Researcher: The target is BauB, a beta-alanine degradation protein from Pseudomonas aeruginosa: MSGRPQAVPTVQVDNAEVIVTEWRFAPGAETGRHRHGHDYVVVPLTDGTLLLETPEGDRHAPLVAGQAYFRKAGVEHNVINASAHEVVFVETEIK

The starting design is a nanobody: QVQLVESGGGLVQPGGSLRLSCVASGFTLSSSNNFYMGWFRQAPGKEREGLSRITSNNPPVTSYSDSVKGRFTISRDNAKNTVYLQMNSLKPEDTAVYYCARGDIGPGPSIEWDYWGQGTQVTVSS

Structure prediction before any mutation:
């Protein structure tokens, strides 16, 4: 059972084509387990390290500020800020 | 405890207008950046349909379904802790029970619509 802080979402765009959300993570904060219903792009605003808890096991993933990446719908994970500093990224869901 | 109470429904002629109200208690509509308020409807024999949603942050972000865009307007009055749905140019196909809901923003992102009002009937008929 996790006692981690919760990541804070701020919706920036919500229309027929996309949903754009900024995610702000205090050190150790988590999203909670979830499944993505859409393909999505992530743009880190900060450097950092994520711990990804997935059904297939845990792994660490680096974030490099400004270096975007793409993921297909169907990804299921809990996303945790494994850095000692605040991590921020913008996530764009493509409908 | 979270409660949502809708009002303002009734019988209206095609082309008419109604304003629905949803009074919230147990939380503040503008107190956090992490939830939506939304309006849904359900006609007999049909699935519940999402119509519009508004974020809790200031300024709010609003969204509308294609079926109501341009005719319906969601808004909120933070001082009255009330969400509104202004419905213009009403059509017989808008006949339904209308629900106010609160949806917390989850990861993915997802909206977890866990809090619902009891609904208010809107009937559009000549």
């Amino acid at each position: 059972m996790s006692g981690r802080p919760q990541a804070v979402p701020t919706v920036q765009v919500d229309n027929a084509e996309v949903i754009v959300t900024e995610w702000r993570f205090a050190p150790g904060a988590e999203t909670g387990r979830h499944r993505h219903g859409h393909d999505y792009v992530v743009v880190p605003l900060t450097d950092g390290t994520l711990l990804l808890e997935t059904p297939e096991g845990d792994r660490h993933a680096p974030l490099v500020a400004g270096q975007a990446y793409f993921r297909k719908a169907g990804v299921e994970h809990n996303v945790i800020n494994a850095s000692a500093h605040e991590v921020v990224f913008v996530e764009t869901e493509i409908k | 405890q979270v409660q949502l109470v809708e009002s303002g429904g009734g019988l209206v002629q095609p082309g008419g207008s109604l304003r629905l109200s949803c009074v919230a208690s147990g939380f503040t509509l503008s107190s956090s950046n992490n939830f939506y308020m939304g309006w849904f409807r359900q006609a007999p024999g049909k699935e519940r349909e999402g119509l519009s949603r508004i974020t809790s942050n200031n300024p709010p972000v609003t969204s509308y379904s294609d079926s109501v865009k341009g005719r319906f307007t969601i808004s909120r009055d933070n001082a009255k802790n009330t969400v509104y749905l202004q419905m213009n140019s009403l059509k017989p196909e808008d006949t339904a029970v209308y629900y106010c809901a609160r949806g917390d923003i989850g990861p993915g992102p997802s909206i977890e619509w866990d809090y619902w009002g009891q609904g208010t009937q809107v009937t559009v008929s000549s």

How does it sit on the target?

Modeller: It has no reliably predicted placement. Every structure and binding outcome here is computed from a prediction of the interface, not measured. Numbering runs sequentially along each chain, without an antibody scheme.

Researcher: The first trial puts serine in place of Pro109 in CDR3, with no dependable starting contacts to go by. Does the binder hold on any differently?

Modeller: It is predicted to hold slightly better, and becomes the baseline. Ser109 hydrogen-bonds to the target's Thr21 and Glu93. Its hydroxyl probably suits these polar strand residues, to which proline cannot donate a hydrogen bond.

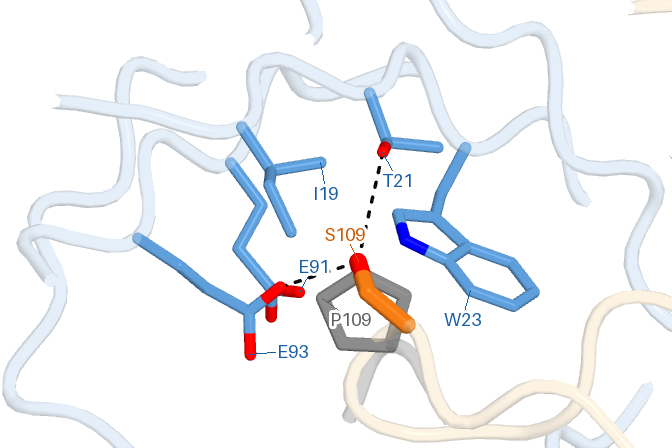
Serine (orange) in place of Pro109 (gray), with target residues in blue, including Ile19, Thr21 and Glu93. The close-ups each come from a single predicted structure, whose polar contacts are dashed; a bond that most other predictions lack is treated as absent in the text.

Researcher: Next come glycine in place of Asn34 in CDR1, which grazes the target's Pro9, and valine in place of Thr55 in CDR2, which rests against the target's Val11. Do they reduce the hold?

Modeller: No, the predicted hold is firmer, and both are kept. Each position retains its contact. The binder's Asn57 now meets the target's Thr10 and hydrogen-bonds to its Val11 backbone, while Ser109 loses its bond to target Glu93. Valine may be a better nonpolar partner for Val11, but neither substitution can be credited alone.

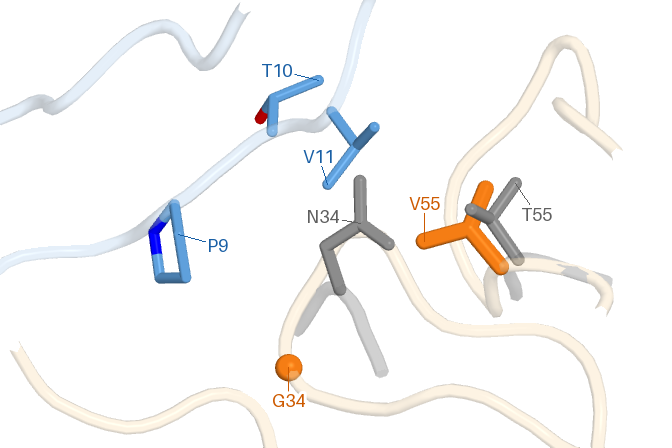
Glycine in place of Asn34 and valine in place of Thr55, with target Pro9, Thr10 and Val11.

Researcher: In CDR3, Pro107 lies against the target's Thr31, Gly32 and His34. Is glycine in its place a gain or a loss?

Modeller: A predicted gain, carried forward. Gly107 only brushes the target's Trp23, Thr31 and His34, and the binder's Val61 leaves target Val13. Lighter contact does not explain the gain, though the loop may settle more easily without proline's ring.

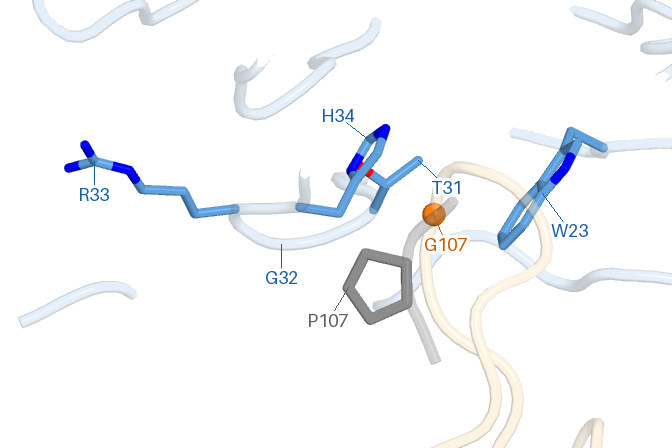
Glycine in place of Pro107, with target Trp23, Thr31, Gly32 and His34.

Researcher: Arg53 in CDR2 forms a salt bridge with the target's Asp14, but also sits near its like-charged Lys95. Would skipping tryptophan in place of Arg53 mean missing a better binder?

Modeller: No, predicted binding falls sharply, so arginine stays. The variant has no dependable placement. A bulky, neutral ring cannot replace the salt bridge, which probably outweighs any repulsion from Lys95.

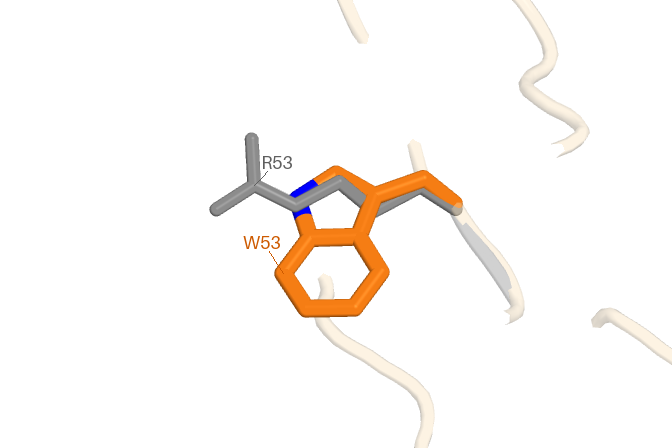
Tryptophan in place of Arg53, with the old binder laid onto the new pose and no target residue near enough to draw.

Researcher: Asn57 in CDR2 touches the target's Thr10 and hydrogen-bonds to its Val11 backbone. Does tyrosine in its place improve on the baseline?

Modeller: No, it is a large predicted step backward, and the binder's position becomes uncertain. The ring may be too big to fit where asparagine reaches the strand's backbone.

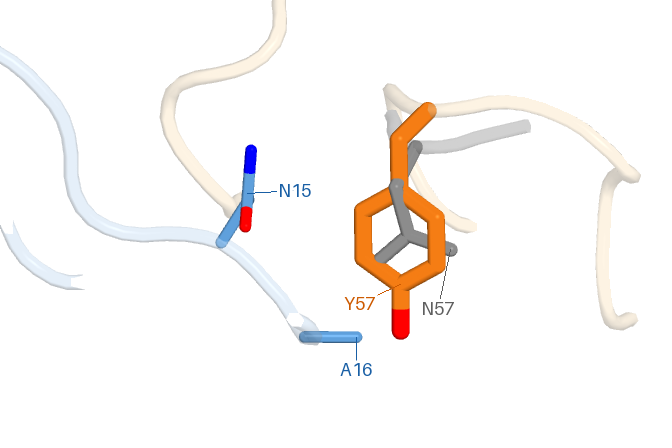
Tyrosine in place of Asn57, with the old binder laid onto the new pose, beside target Asn15 and Ala16.

Researcher: Val61 in CDR2 leans on the target's Asp14. With threonine in its place, does the hold change?

Modeller: Yes, the modelled hold weakens, so valine remains. Thr61 still meets Asp14, the binder's Gly34 gains a backbone-to-backbone hydrogen bond with target Pro9, and its Ile105 reaches target Trp23. These contacts do not account for the decline.

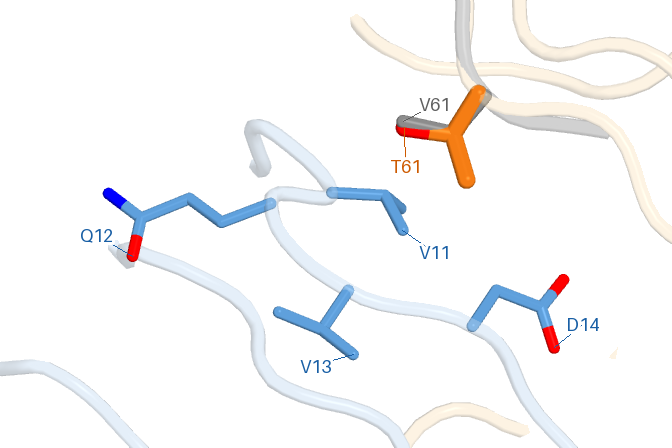
Threonine in place of Val61, with target Val11 through Asp14.

Researcher: Pro60 in CDR2 makes no lasting contact with the target. Does glycine in its place reduce the hold?

Modeller: No, it is predicted to be firmer, making this the baseline. Gly60 has no steady contact either, but its neighbours rearrange. Asn57 trades its bond to the target's Val11 backbone for bonds to the Pro9 backbone and Thr10. Asn58 settles against target Thr10, and Val61 leaves target Asp14. A more flexible loop may fit the asparagines better along the strand.

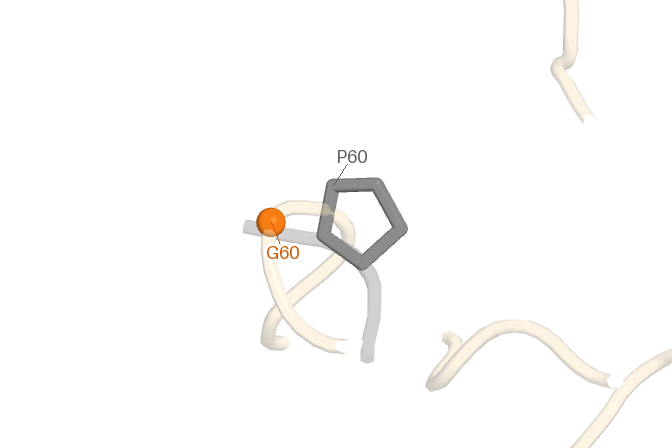
Glycine in place of Pro60, with no target residue near enough to draw.

Researcher: The binder's Gly107 now skims the target's Trp23 and His34. Is tyrosine in its place a gain or a loss?

Modeller: A predicted loss. Tyr107 lies against target Arg33 and His34, while the binder's Tyr36 and Ile105 gain packing with target Asp14 and Trp23 respectively. Ser109 bonds to the target's Gly37 backbone but comes off Ile19 and Glu93, suggesting that the ring displaces CDR3.

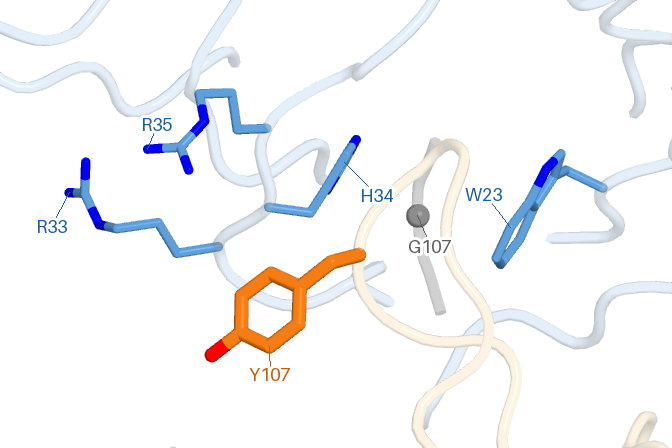
Tyrosine in place of Gly107, with target Trp23, Arg33, His34 and Arg35.

Researcher: Asn58 in CDR2 rests on the target's Thr10 and hydrogen-bonds to its Val11 backbone. Would passing over leucine in its place mean missing a better binder?

Modeller: No, binding is expected to drop steeply, and no clear pose emerges. Leucine is similar in size but lacks the amide, so lost hydrogen bonding is a likely cause.

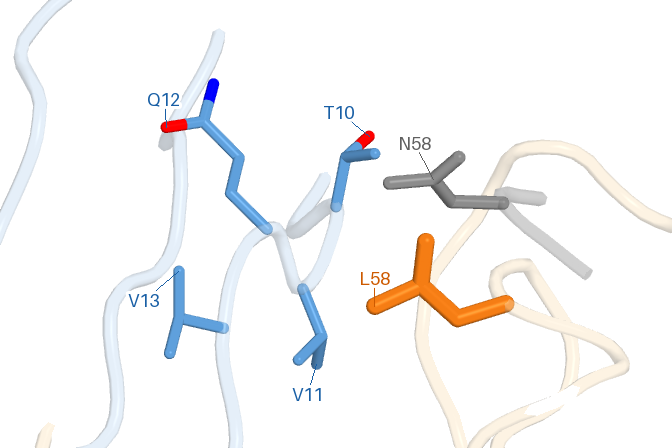
Leucine in place of Asn58, with target Thr10 through Val13.

Researcher: Now take histidine in place of that same Asn58, with methionine in place of Gly34, which grazes the target's Val8 and Pro9. Is the pair an improvement?

Modeller: No, it is a large predicted setback, with no trustworthy placement. Histidine may not reproduce asparagine's bonding geometry, or methionine may crowd the strand. The trial cannot separate them.

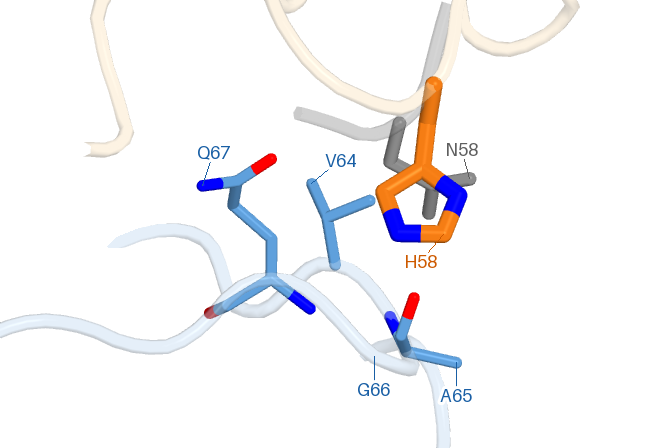
Histidine in place of Asn58, with the old binder laid onto the new pose, beside target Val64 through Gln67.

Researcher: Another pair is asparagine in place of Gly34 and glutamine in place of Asn57, which bonds to the target's Pro9 backbone and Thr10. Does the binder hold differently?

Modeller: Yes, its predicted hold is far weaker. Asn34 touches target Pro9 and bonds to its backbone, while Gln57 keeps only the Thr10 bond. The binder's Asn58 loses target Thr10 and Val11, Val61 shifts from target Gln12 to Val13 and Asp14, and Ser109 bonds to target Thr21. The longer glutamine may push CDR2 out of register, though Asn34 could contribute.

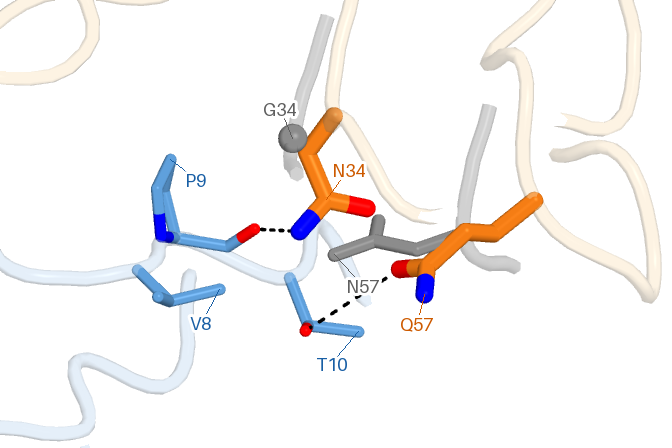
Asparagine in place of Gly34 and glutamine in place of Asn57, with target Val8, Pro9 and Thr10.

Researcher: Does asparagine in place of Arg53, the salt-bridge partner of target Asp14, reduce the hold?

Modeller: Yes, the predicted hold is greatly reduced, and the pose is uncertain. A small polar residue fares as poorly as tryptophan, which suggests that arginine's charge and reach are what matter.

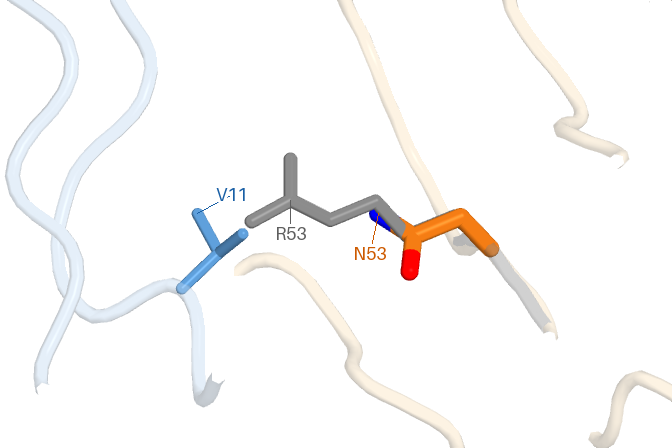
Asparagine in place of Arg53, with the old binder laid onto the new pose, beside target Val11.

Researcher: Ser32 in CDR1 brushes the target's Val8, and the binder's Val55 sits against target Val11. Are glycine in place of Ser32 and threonine in place of Val55 a gain or a loss?

Modeller: Together, a computed loss. Both contacts persist and the binder's Tyr36 gains packing with target Asp14. However, Asn57 loses its bonds to target Pro9 and Thr10, and Asn58 comes off Thr10. This fits a preference for nonpolar valine at 55, but Gly32 may share the blame.

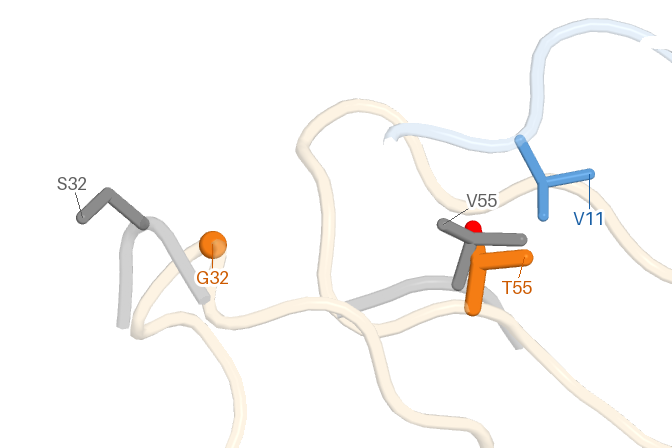
Glycine in place of Ser32 and threonine in place of Val55, with target Val11.

Researcher: Consider tryptophan in place of Gly107, which lightly touches the target's Trp23 and His34. Would leaving it out mean missing a better binder?

Modeller: No, predicted binding is far worse. Trp107 spreads across target Thr31 through His34, and the binder's Tyr36 packs against target Asp14. Ser109 bonds to target Thr21 but leaves Ile19 and Glu93. As with tyrosine, added bulk seems to unseat Ser109.

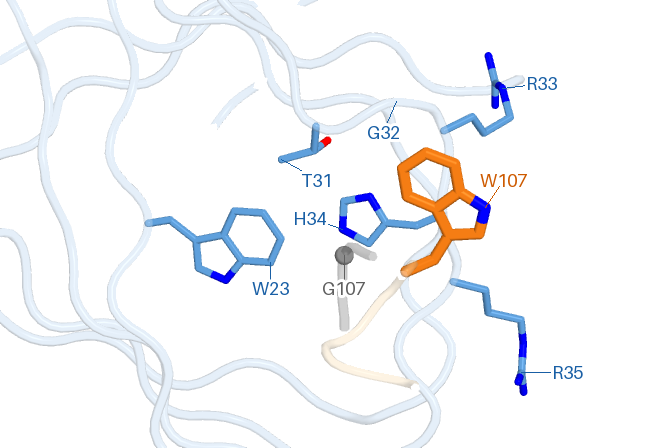
Tryptophan in place of Gly107, with target Trp23 and Thr31 through Arg35.

Researcher: Does restoring proline in place of that same Gly107 improve on the baseline?

Modeller: No, it is a predicted step backward. Pro107 meets target Thr31 and His34, while Ser109 bonds to target Thr21 and loses its packing with Glu93. Every replacement for this glycine costs that Glu93 contact, which may be why glycine is favored.

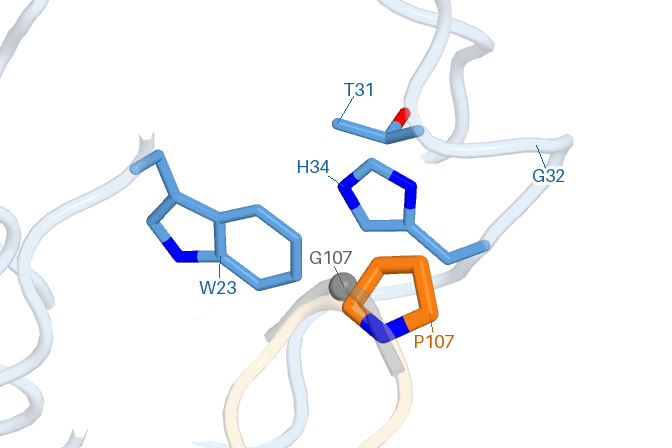
Proline in place of Gly107, with target Trp23, Thr31, Gly32 and His34.

Researcher: With phenylalanine in place of Asn58, which contacts the target's Thr10 and Val11 backbone, does the hold change?

Modeller: Yes, it is predicted to be much weaker, with no reliable pose. As with leucine, a nonpolar side chain probably cannot stand in for the amide.

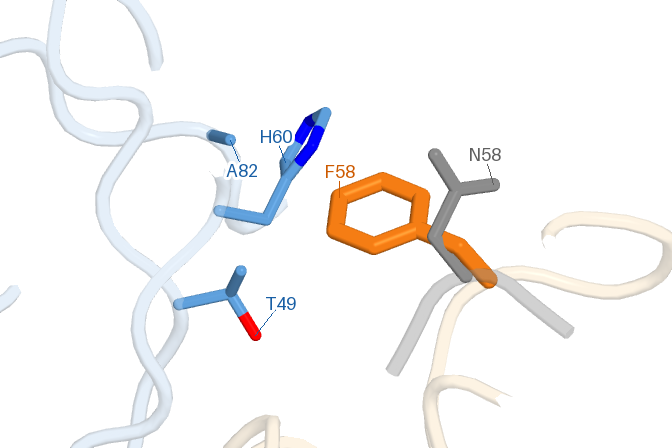
Phenylalanine in place of Asn58, with the old binder laid onto the new pose, beside target Thr49, His60 and Ala82.

Researcher: Which design is best overall?

Modeller: The baseline carrying Gly34, Val55, Gly60, Gly107 and Ser109. It is predicted to bind far better than the start, with moderate confidence in its interface.

Its sequence is: QVQLVESGGGLVQPGGSLRLSCVASGFTLSSSNGFYMGWFRQAPGKEREGLSRIVSNNPGVTSYSDSVKGRFTISRDNAKNTVYLQMNSLKPEDTAVYYCARGDIGGGSSIEWDYWGQGTQVTVSS

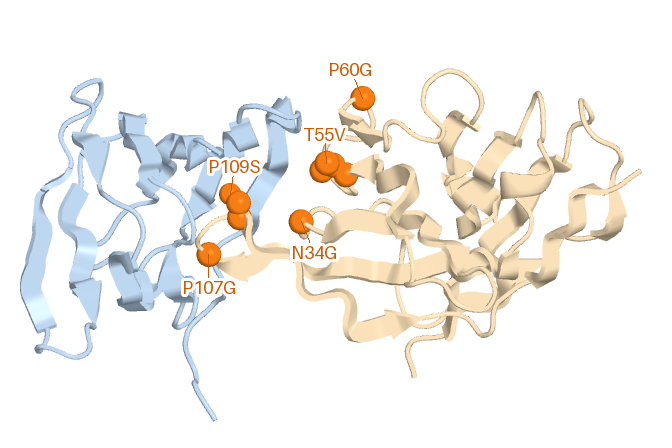
The final complex, with the target pale blue, the binder pale orange and side chains that differ from the start as orange spheres.

Researcher: What does this target want from a binder?

Modeller: The predictions favor a CDR2 fitted along the target's strand from Pro9 to Asp14. That takes a long, positive Arg53 for the Asp14 salt bridge, and short amides at Asn57 and Asn58 for hydrogen bonds to the strand. Around them, the binder's Tyr36 bonds to Asp14 and joins Val55 against target Val11, while nonpolar Val61 and Ile105 meet target Gln12 and Pro9 respectively.

They also favor glycine at binder positions 60 and 107, and a small serine at 109 against target Ile19 and Glu93. They disfavor neutral replacements at 53, a ring at 57, hydrophobic residues at 58, threonine at 61, and proline or aromatic bulk at 107, even where that adds contact.